Mutating a minibinder against a Sphingomonadales YjbR protein

The target was a YjbR protein from Sphingomonadales. Its binding site consisted of helices and neighbouring loops, with a small nonpolar patch surrounded by acidic and basic side chains.

Target sequence: MKDWAAVADYALSLPETEASTSYGQPAIKTRGKMFVSTGHVDGSFHVRSPHDEKAVLIATDPDSFWQTAHYETWPGLLVRYGTHDPERVACVIARAWWDQASARQRKAYGDRP

Starting sequence of the 85-residue minibinder: SLRAQVDAAIDEIEALGSDVTIEQSLEVLSRVLTNPAIARRGLEITKETLRERMRRHGGSRERRRRYFIIENVAHMIVRRHARAQ

The two are predicted to dock like this:
């Protein structure tokens, strides 16, 4: 994804999402729960990711996925803009949405992406 | 067939147990995903196969972890082949 506008457009295509803010940064939420936001680092955005999954993403594609020391204890992942595999990044965003979604939203959506 | 080879590779990785590493999975799956075209098709087959197995067997925490590793190792192999071209 090229920039925040592209990330936000994709995130807002997911069910029951809205543009908002989180810690003073533009964010996309589902039913008040943030799953993606602009990061505090130029050229990257922040997405929620479980610790075990983000470790795998960083290890298998460090060009796209990374974290700072701040995020080592939080379920958050930094993703660079303009990666070589925008479909993989879209899956990470959709997983973050699904993980924040209610049981009703998950049932209507189907399998976790 | 490629599908059969992917199935066998996933079986081999599952047989390594719940402590399977990215490195172990990479070694096994790289024997199957040997060039750019095979790797791209094999990635899609891997994703399909893992979803089917998850539906059939259920999603225990350890199965989800193993399958997440396998899928992302397949992505890594596709990336490695693409960079070598």
């Amino acid at each position: 994804m090229k920039d925040w506008a592209a990330v936000a457009d994709y995130a807002l295509s997911l069910p029951e999402t809205e543009a908002s803010t989180s810690y003073g940064q533009p964010a996309i939420k589902t039913r008040g729960k943030m799953f993606v936001s602009t990061g505090h680092v130029d050229g990257s955005f922040h997405v929620r990711s479980p610790h075990d999954e983000k470790a795998v993403l960083i290890a298998t594609d460090p060009d796209s996925f990374w974290q700072t020391a701040h995020y080592e204890t939080w379920p958050g992942l930094l993703v660079r803009y303009g990666t070589h595999d925008p479909e993989r990044v879209a899956c990470v965003i959709a997983r973050a949405w699904w993980d924040q979604a209610s049981a009703r939203q998950r049932k209507a959506y189907g399998d976790r992406p | 067939s490629l599908r059969a080879q992917v199935d066998a590779a996933i079986d081999e990785i599952e047989a390594l147990g719940s402590d399977v590493t990215i490195e172990q999975s990479l070694e096994v799956l790289s024997r199957v995903l040997t060039n750019p075209a095979i790797a791209r098709r094999g990635l899609e087959i891997t994703k399909e196969t893992l979803r089917e197995r998850m539906r059939r067997h259920g999603g225990s925490r350890e199965r989800r972890r193993r399958y997440f590793i396998i899928e992302n190792v397949a992505h890594m192999i596709v990336r490695r082949h693409a960079r070598a071209q």

Every structure and effect here came from comparing computed predictions, and none was measured.

The starting binder mainly used helix 4. Its F68 lay against target E53, V56, L57 and R95, while its N72 and M76, with I22 from helix 2, covered the area around target V56 and T60. Salt bridges linked binder R55 to target D111, binder E71 to target R95, and binder R79 and R83 to target D63. All mutations were in the binder, and each variant was built on and compared with the best design so far, the incumbent.

The first variant combined F68->L and E71->Q, replacing the ring on the target's nonpolar patch and the glutamate paired with target R95. Predicted recognition of the target was far poorer. L68 still touched target E53 and V56 but fell short of L57 and R95, and Q71 offered R95 a hydrogen bond in place of the salt bridge. Leucine probably covered too little of the patch, although the two effects could not be separated.

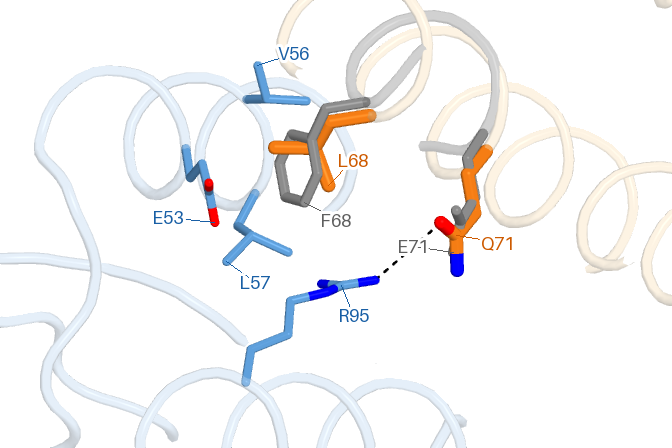
F68->L and E71->Q near target E53, V56, L57 and R95, with old side chains in gray, new ones in orange and target residues in blue. Only one of the repeated predictions is pictured each time, with dashes for its possible hydrogen bonds; the description keeps to bonds found in a majority of the models.

Next came N72->D and V73->Q. N72 had rested on target V56 and T60 and hydrogen-bonded to R88, while V73 only grazed T60. With these mutations, the binder was predicted to grip the target much worse. D72 formed a salt bridge with target R88, but the binder shifted and lost its polar links to target D111, R95 and D85. One new charge pair apparently could not pay for that disruption.

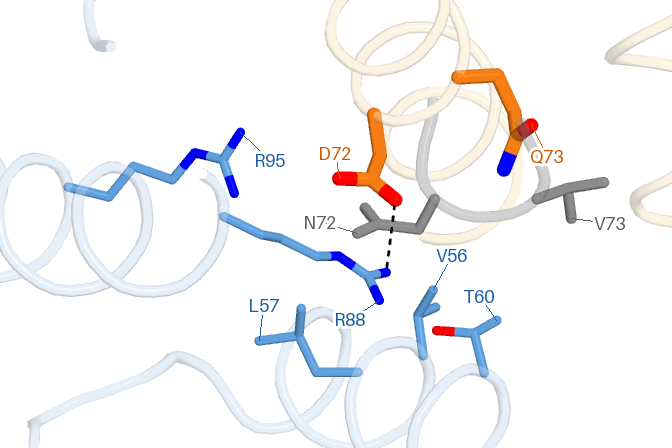
N72->D and V73->Q near target V56, T60, R88 and R95.

F68->H was paired with I69->L, changing the ring on the patch and a neighbour that just brushed target V56. This variant lost predicted affinity. H68 kept contact with target E53, V56 and L57 and hydrogen-bonded to the E53 backbone, but missed R95, and L69 stayed marginal. The loss was milder than in the L68 variant, perhaps because a flat ring preserved part of the fit despite being smaller and more polar than phenylalanine.

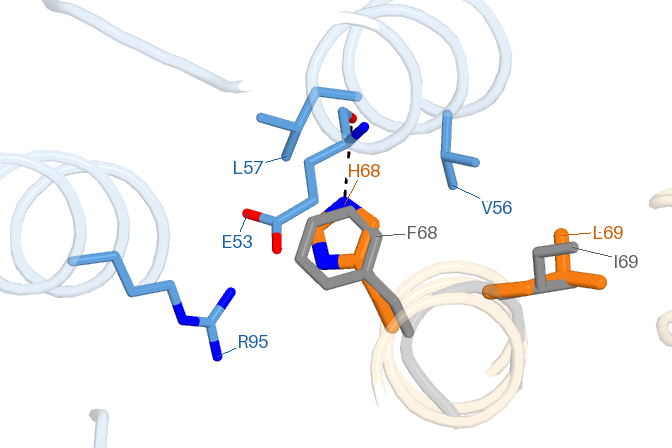
F68->H and I69->L near target E53, V56, L57 and R95.

I22->P and M76->F changed two residues that lay against target T60, with I22 also touching V56. Modelled recognition was far poorer, and the binder could not be placed reliably, so there were no new contacts to read. Proline lacks the backbone hydrogen-bond donor a helix uses and may have disturbed helix 2, while the rigid phenylalanine may have fitted badly.

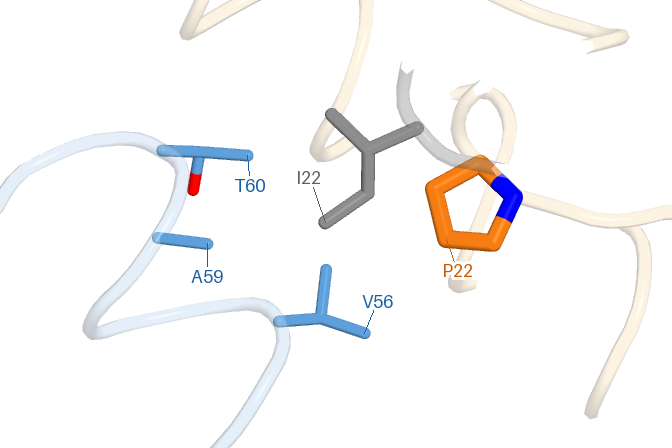
I22->P near target V56, A59 and T60.

Another variant carried I22->Y, E71->H and N72->Y. I22 and N72 had shared target V56 and T60, N72 had bonded to R88, and E71 had paired with R95. This binder was expected to grip the target far worse. No dependable binding geometry emerged. Two tyrosines aimed at the same small surface could plausibly have crowded it.

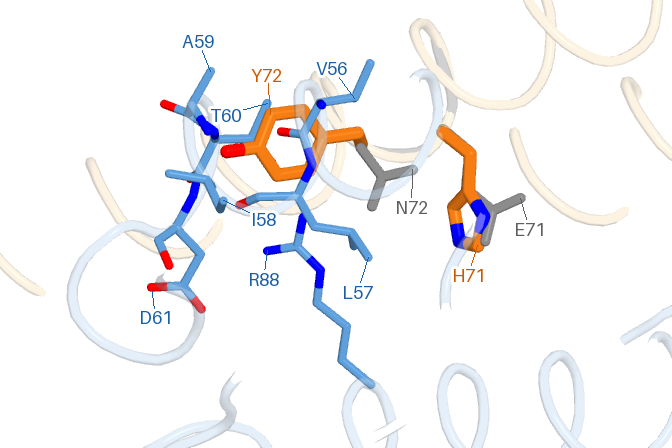
N72->Y and E71->H, laid onto the incumbent's pose, near target V56, L57, T60 and R88.

I22->M and R79->E altered the isoleucine on target V56 and T60 and the arginine that paired with target D63 and leaned on H84. The variant lost a great deal of predicted affinity. M22 touched target V56 and A59 but left T60, and E79 sat near target D61. Turning attraction into repulsion beside this acidic loop was a likely cause, though the altered packing may have contributed.

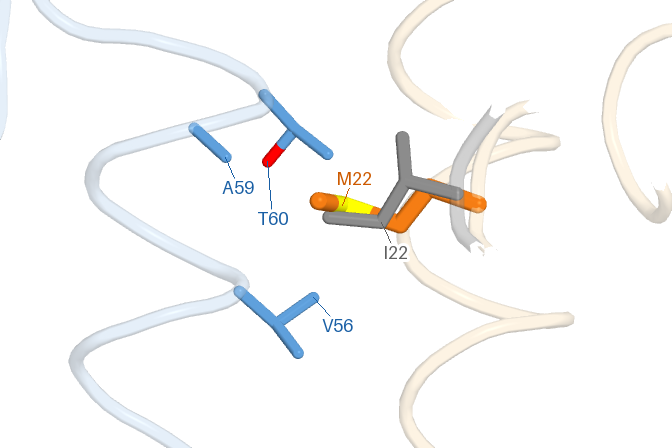
I22->M near target V56, A59 and T60.

I22->L came with I69->E. Both isoleucines had faced target V56, I69 only lightly, and I22 had also met T60. In this variant, computed recognition was much poorer. Its placement was too uncertain to give contacts. A carboxylate beside a nonpolar patch is costly to strip of water, and leucine's different branching may also have mattered.

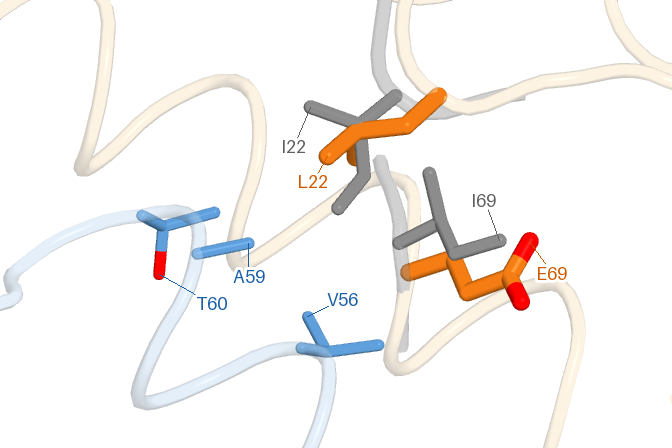
I22->L and I69->E near target V56, A59 and T60.

N72->Y and R79->L replaced the asparagine bonded to target R88 and the arginine paired with target D63. With them, the binder's predicted grip was far worse. Y72 spread across target V56, L57, T60 and R88 and hydrogen-bonded to R95, while L79 kept only the contact with target H84. Binder E44 also came near the like-charged target E87. The wider tyrosine contact apparently did not offset the poorer electrostatics, or was itself a strained fit.

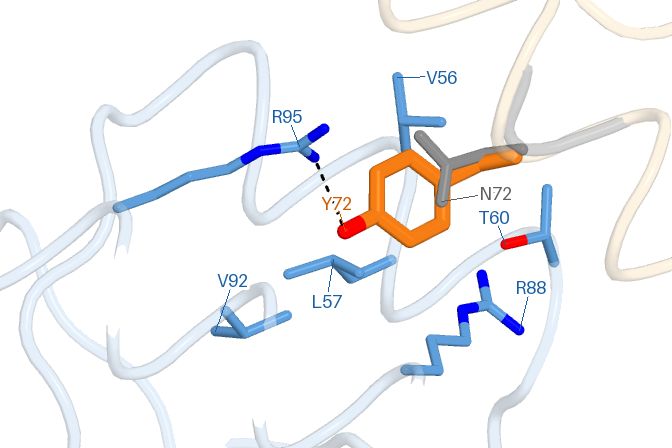
N72->Y near target V56, L57, T60, R88 and R95.

I22->Y and F68->K changed two nonpolar residues that together had covered target V56, L57 and T60. This variant lost much of its modelled affinity and had no trustworthy position on the target. Lysine was probably a poor substitute for a ring on a nonpolar surface, although the tyrosine could have shared the blame.

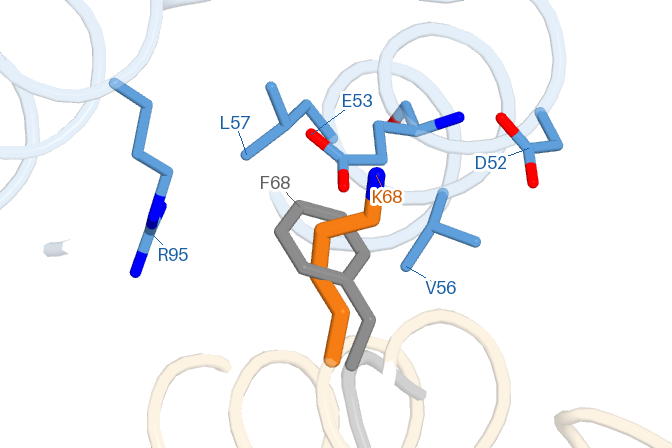
F68->K, laid onto the incumbent's pose, near target E53, V56, L57 and R95.

E71->Y and H81->L replaced the glutamate paired with target R95 and a histidine with no lasting target contact. Predicted recognition was better, and this variant became the incumbent. Y71 lay against target R88, while L81 stayed out of the interface. New salt bridges joined binder K47 to target E87 and binder R79 to target D61, although binder E44 also approached E87. These bridges and the new packing may have outweighed the lost pairing, but neither mutation was tested alone.

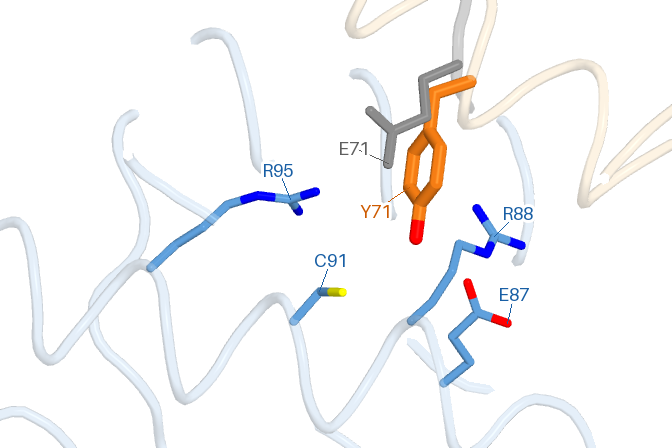
E71->Y near target E87, R88, C91 and R95.

On that background came K47->R, R65->L and N72->S. K47 had paired with target E87, R65 had no regular partner, and N72 had touched target V56 and T60 while bonding to R88. With these mutations, the binder was predicted to grip the target better, and all three were carried forward. S72 kept the T60 contact and the R88 hydrogen bond, L65 settled against target D52, and R47 merely skimmed target C91.

Elsewhere, binder R61 gained a salt bridge to target D52, binder R64 met target R112 despite their like charges, and binder Y71 left R88. The smaller serine and the uncharged leucine may have let helix 4 sit more comfortably, but the credit belonged to the set.

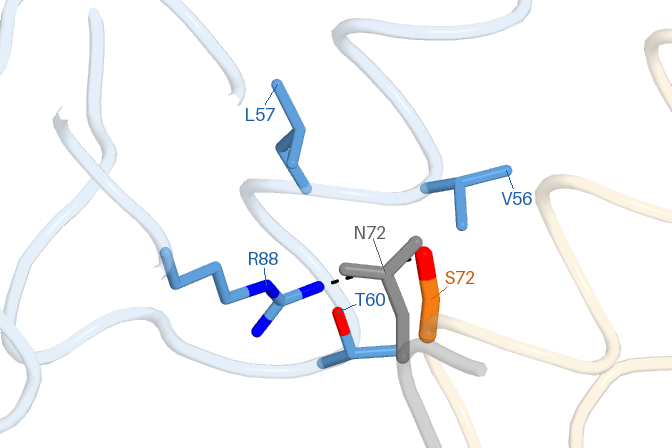
N72->S near target V56, L57, T60 and R88.

R61->V and M76->Y then changed the arginine newly paired with target D52 and the methionine on target T60. The variant's expected affinity fell sharply. V61 made no lasting contact, and Y76 touched only T60, as methionine had. Losing the salt bridge was a plausible cause, and the bulky ring may have added a cost of its own.

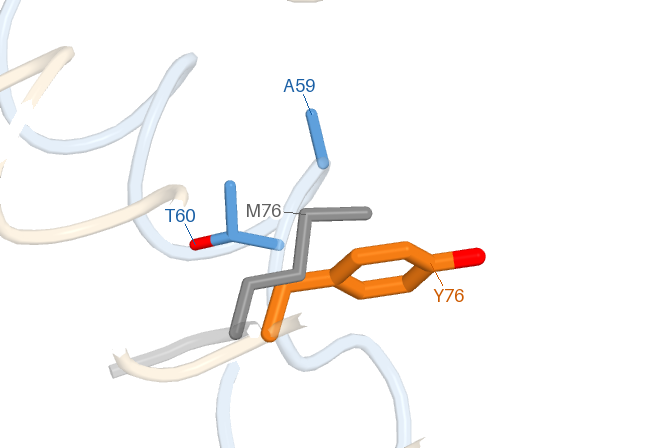
M76->Y near target A59 and T60.

R61->W and F68->L replaced the same partner of target D52 along with the ring on the nonpolar patch. In this variant, modelled recognition was far poorer. W61 found no stable partner, L68 again missed target L57 and R95, and binder R64 no longer rested on target R112. The binder had probably paid for giving up both a charge pair and central packing.

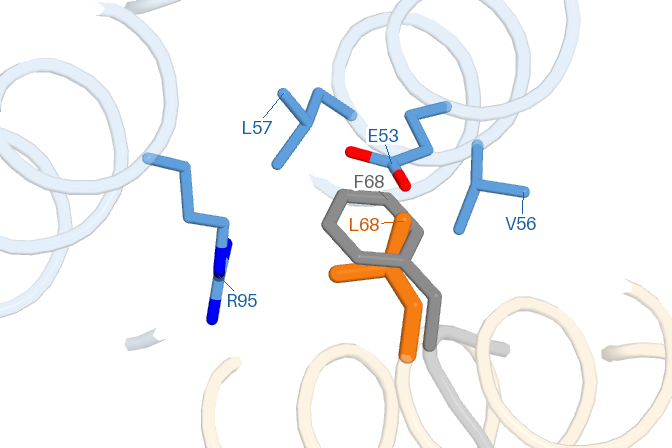
F68->L near target E53, V56, L57 and R95.

L65->F and F68->M changed the leucine on target D52 and the phenylalanine spanning target E53, V56, L57 and R95. The binder's computed grip was much worse. F65 reached target D52, E53 and V56, but M68 touched only E53 and V56, and the bridge from binder R55 to target D111 disappeared. A ring one helical turn earlier apparently could not replace one that reached L57 and R95.

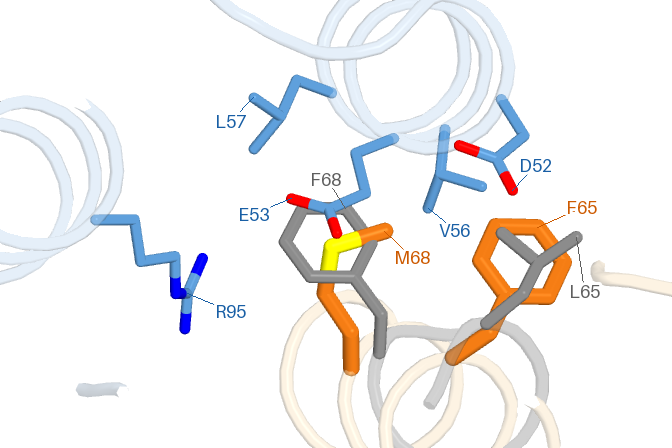
F68->M and L65->F near target D52, E53, V56, L57 and R95.

F68->R, M76->L and R79->Y altered the contacts with the target's nonpolar patch, with its T60, and with its D63 and H84, respectively. This variant suffered a large loss of predicted affinity. No reliable arrangement of the complex was found, so it was only an inference that putting a charge on the patch while removing one beside the acidic loop suited neither surface.

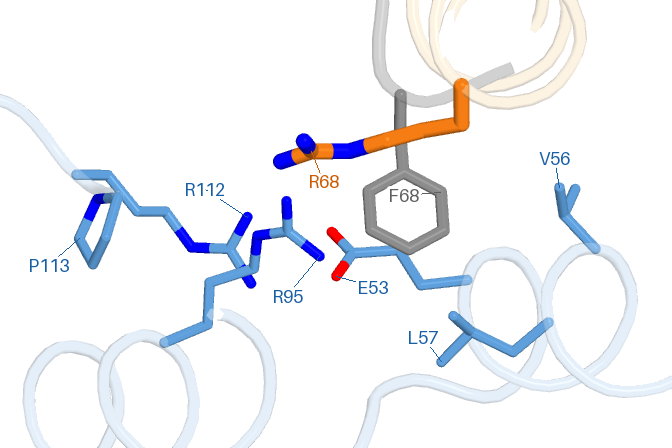
F68->R near target E53, V56, L57, R95 and R112.

L65->Y and I69->F put rings in place of residues that by then rested on target D52 and V56, respectively. Predicted recognition was intact, at about the same level, and the incumbent stayed. Y65 touched target D52 and V56, and F69 stayed on V56, but binder R61 lost its bridge to D52. The added packing may have roughly balanced that loss.

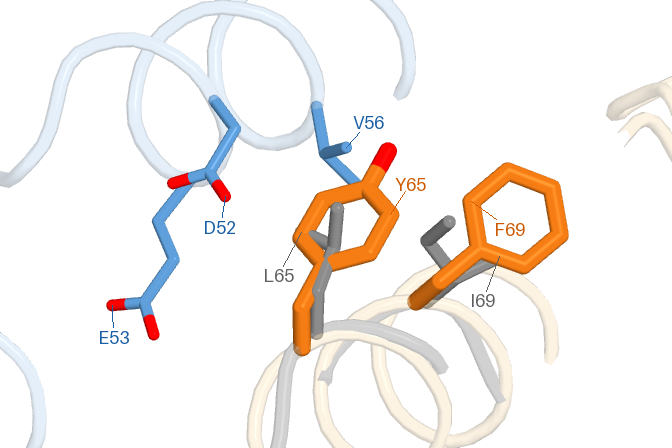
L65->Y and I69->F near target D52, E53 and V56.

R55->G, F68->Y and S72->Y were tried together. R55 had paired with target D111, F68 had covered the patch, and S72 had touched target T60 and bonded to R88. This binder was predicted to grip the target far worse, and its position could not be established. A lost salt bridge, a helix loosened by glycine and crowding by the tyrosines were all possible reasons.

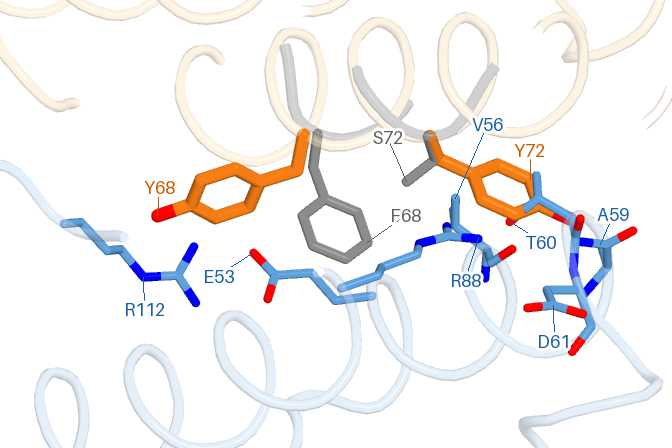
F68->Y and S72->Y, laid onto the incumbent's pose, near target E53, V56, T60 and R88.

R41->A and T49->I changed two helix 3 residues that had no persistent contact with the target. The variant roughly kept its predicted affinity and was not carried forward. Neither new side chain engaged the target, which probably explained the lack of effect.

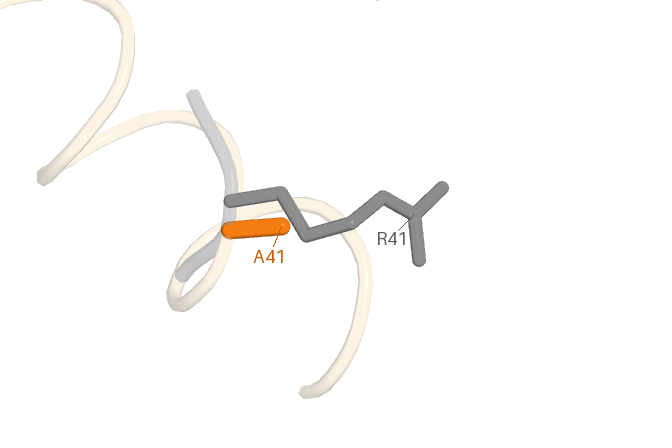
R41->A, with no target residue close enough to be drawn.

Y71->E and H75->F replaced a tyrosine that no longer held a target contact and a histidine that hydrogen-bonded to target D85 and lay on R88. This variant gained predicted affinity and became the incumbent. E71 recovered the original salt bridge with target R95, and F75 rested against target E87 and R88, presumably on the nonpolar stems of their side chains. Binder R40 paired with target E87 and binder R51 met target D111, although binder R47 neared the like-charged R95 and binder R79 stopped leaning on target H84. The restored bridge, the new ring or both could have driven the gain.

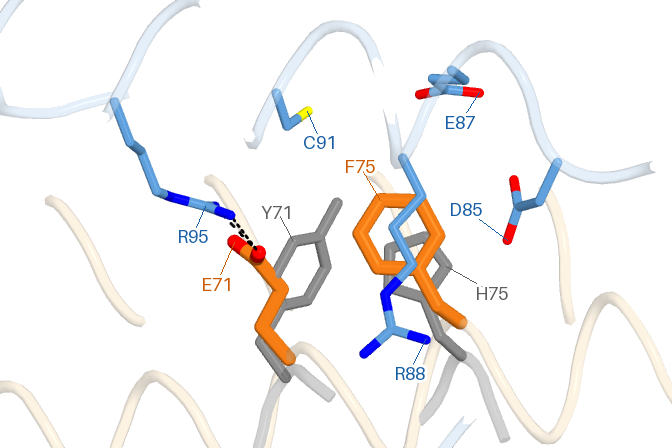
H75->F and Y71->E near target D85, E87, R88 and R95.

That variant was the best overall, with a confidently modelled interface and far better predicted binding than the start. It carried K47->R, R65->L, N72->S, H75->F and H81->L, with position 71 back at its original glutamate.

Final sequence: SLRAQVDAAIDEIEALGSDVTIEQSLEVLSRVLTNPAIARRGLEITRETLRERMRRHGGSRERRLRYFIIESVAFMIVRRLARAQ

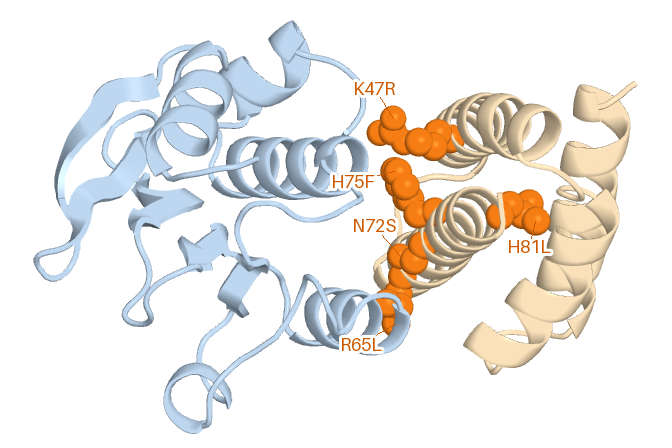
The whole final complex, with the target in pale blue, the binder in pale orange and side chains that differ from the start as orange spheres.

Taken together, the predictions favored a binder with phenylalanine at 68, reaching across target E53, V56, L57 and R95. Every variant with an aliphatic, charged or more polar aromatic residue there fared worse, as did every variant replacing binder I22 or M76 beside target T60, though all of them carried other mutations too. At binder position 72, the predictions favored a small, neutral hydrogen-bonding side chain facing target R88, with serine in the best design and aspartate or tyrosine only in losing ones. Leucine at 65 and isoleucine at 69 suited the patch's edge, where rings were also tolerated, and phenylalanine at 75 did well alongside glutamate at 71.

Around that core, the predictions favored complementary charge: binder R61 against target D52, R79 against D61 and D63, R55 against D111, and R40 against E87. Binder E71 against target R95 fitted this pattern but was not indispensable. The changes to avoid, by these predictions, were placing charge on the nonpolar patch, crowding target T60 with large rings, and removing or reversing the positive charges that faced the target's acidic rim.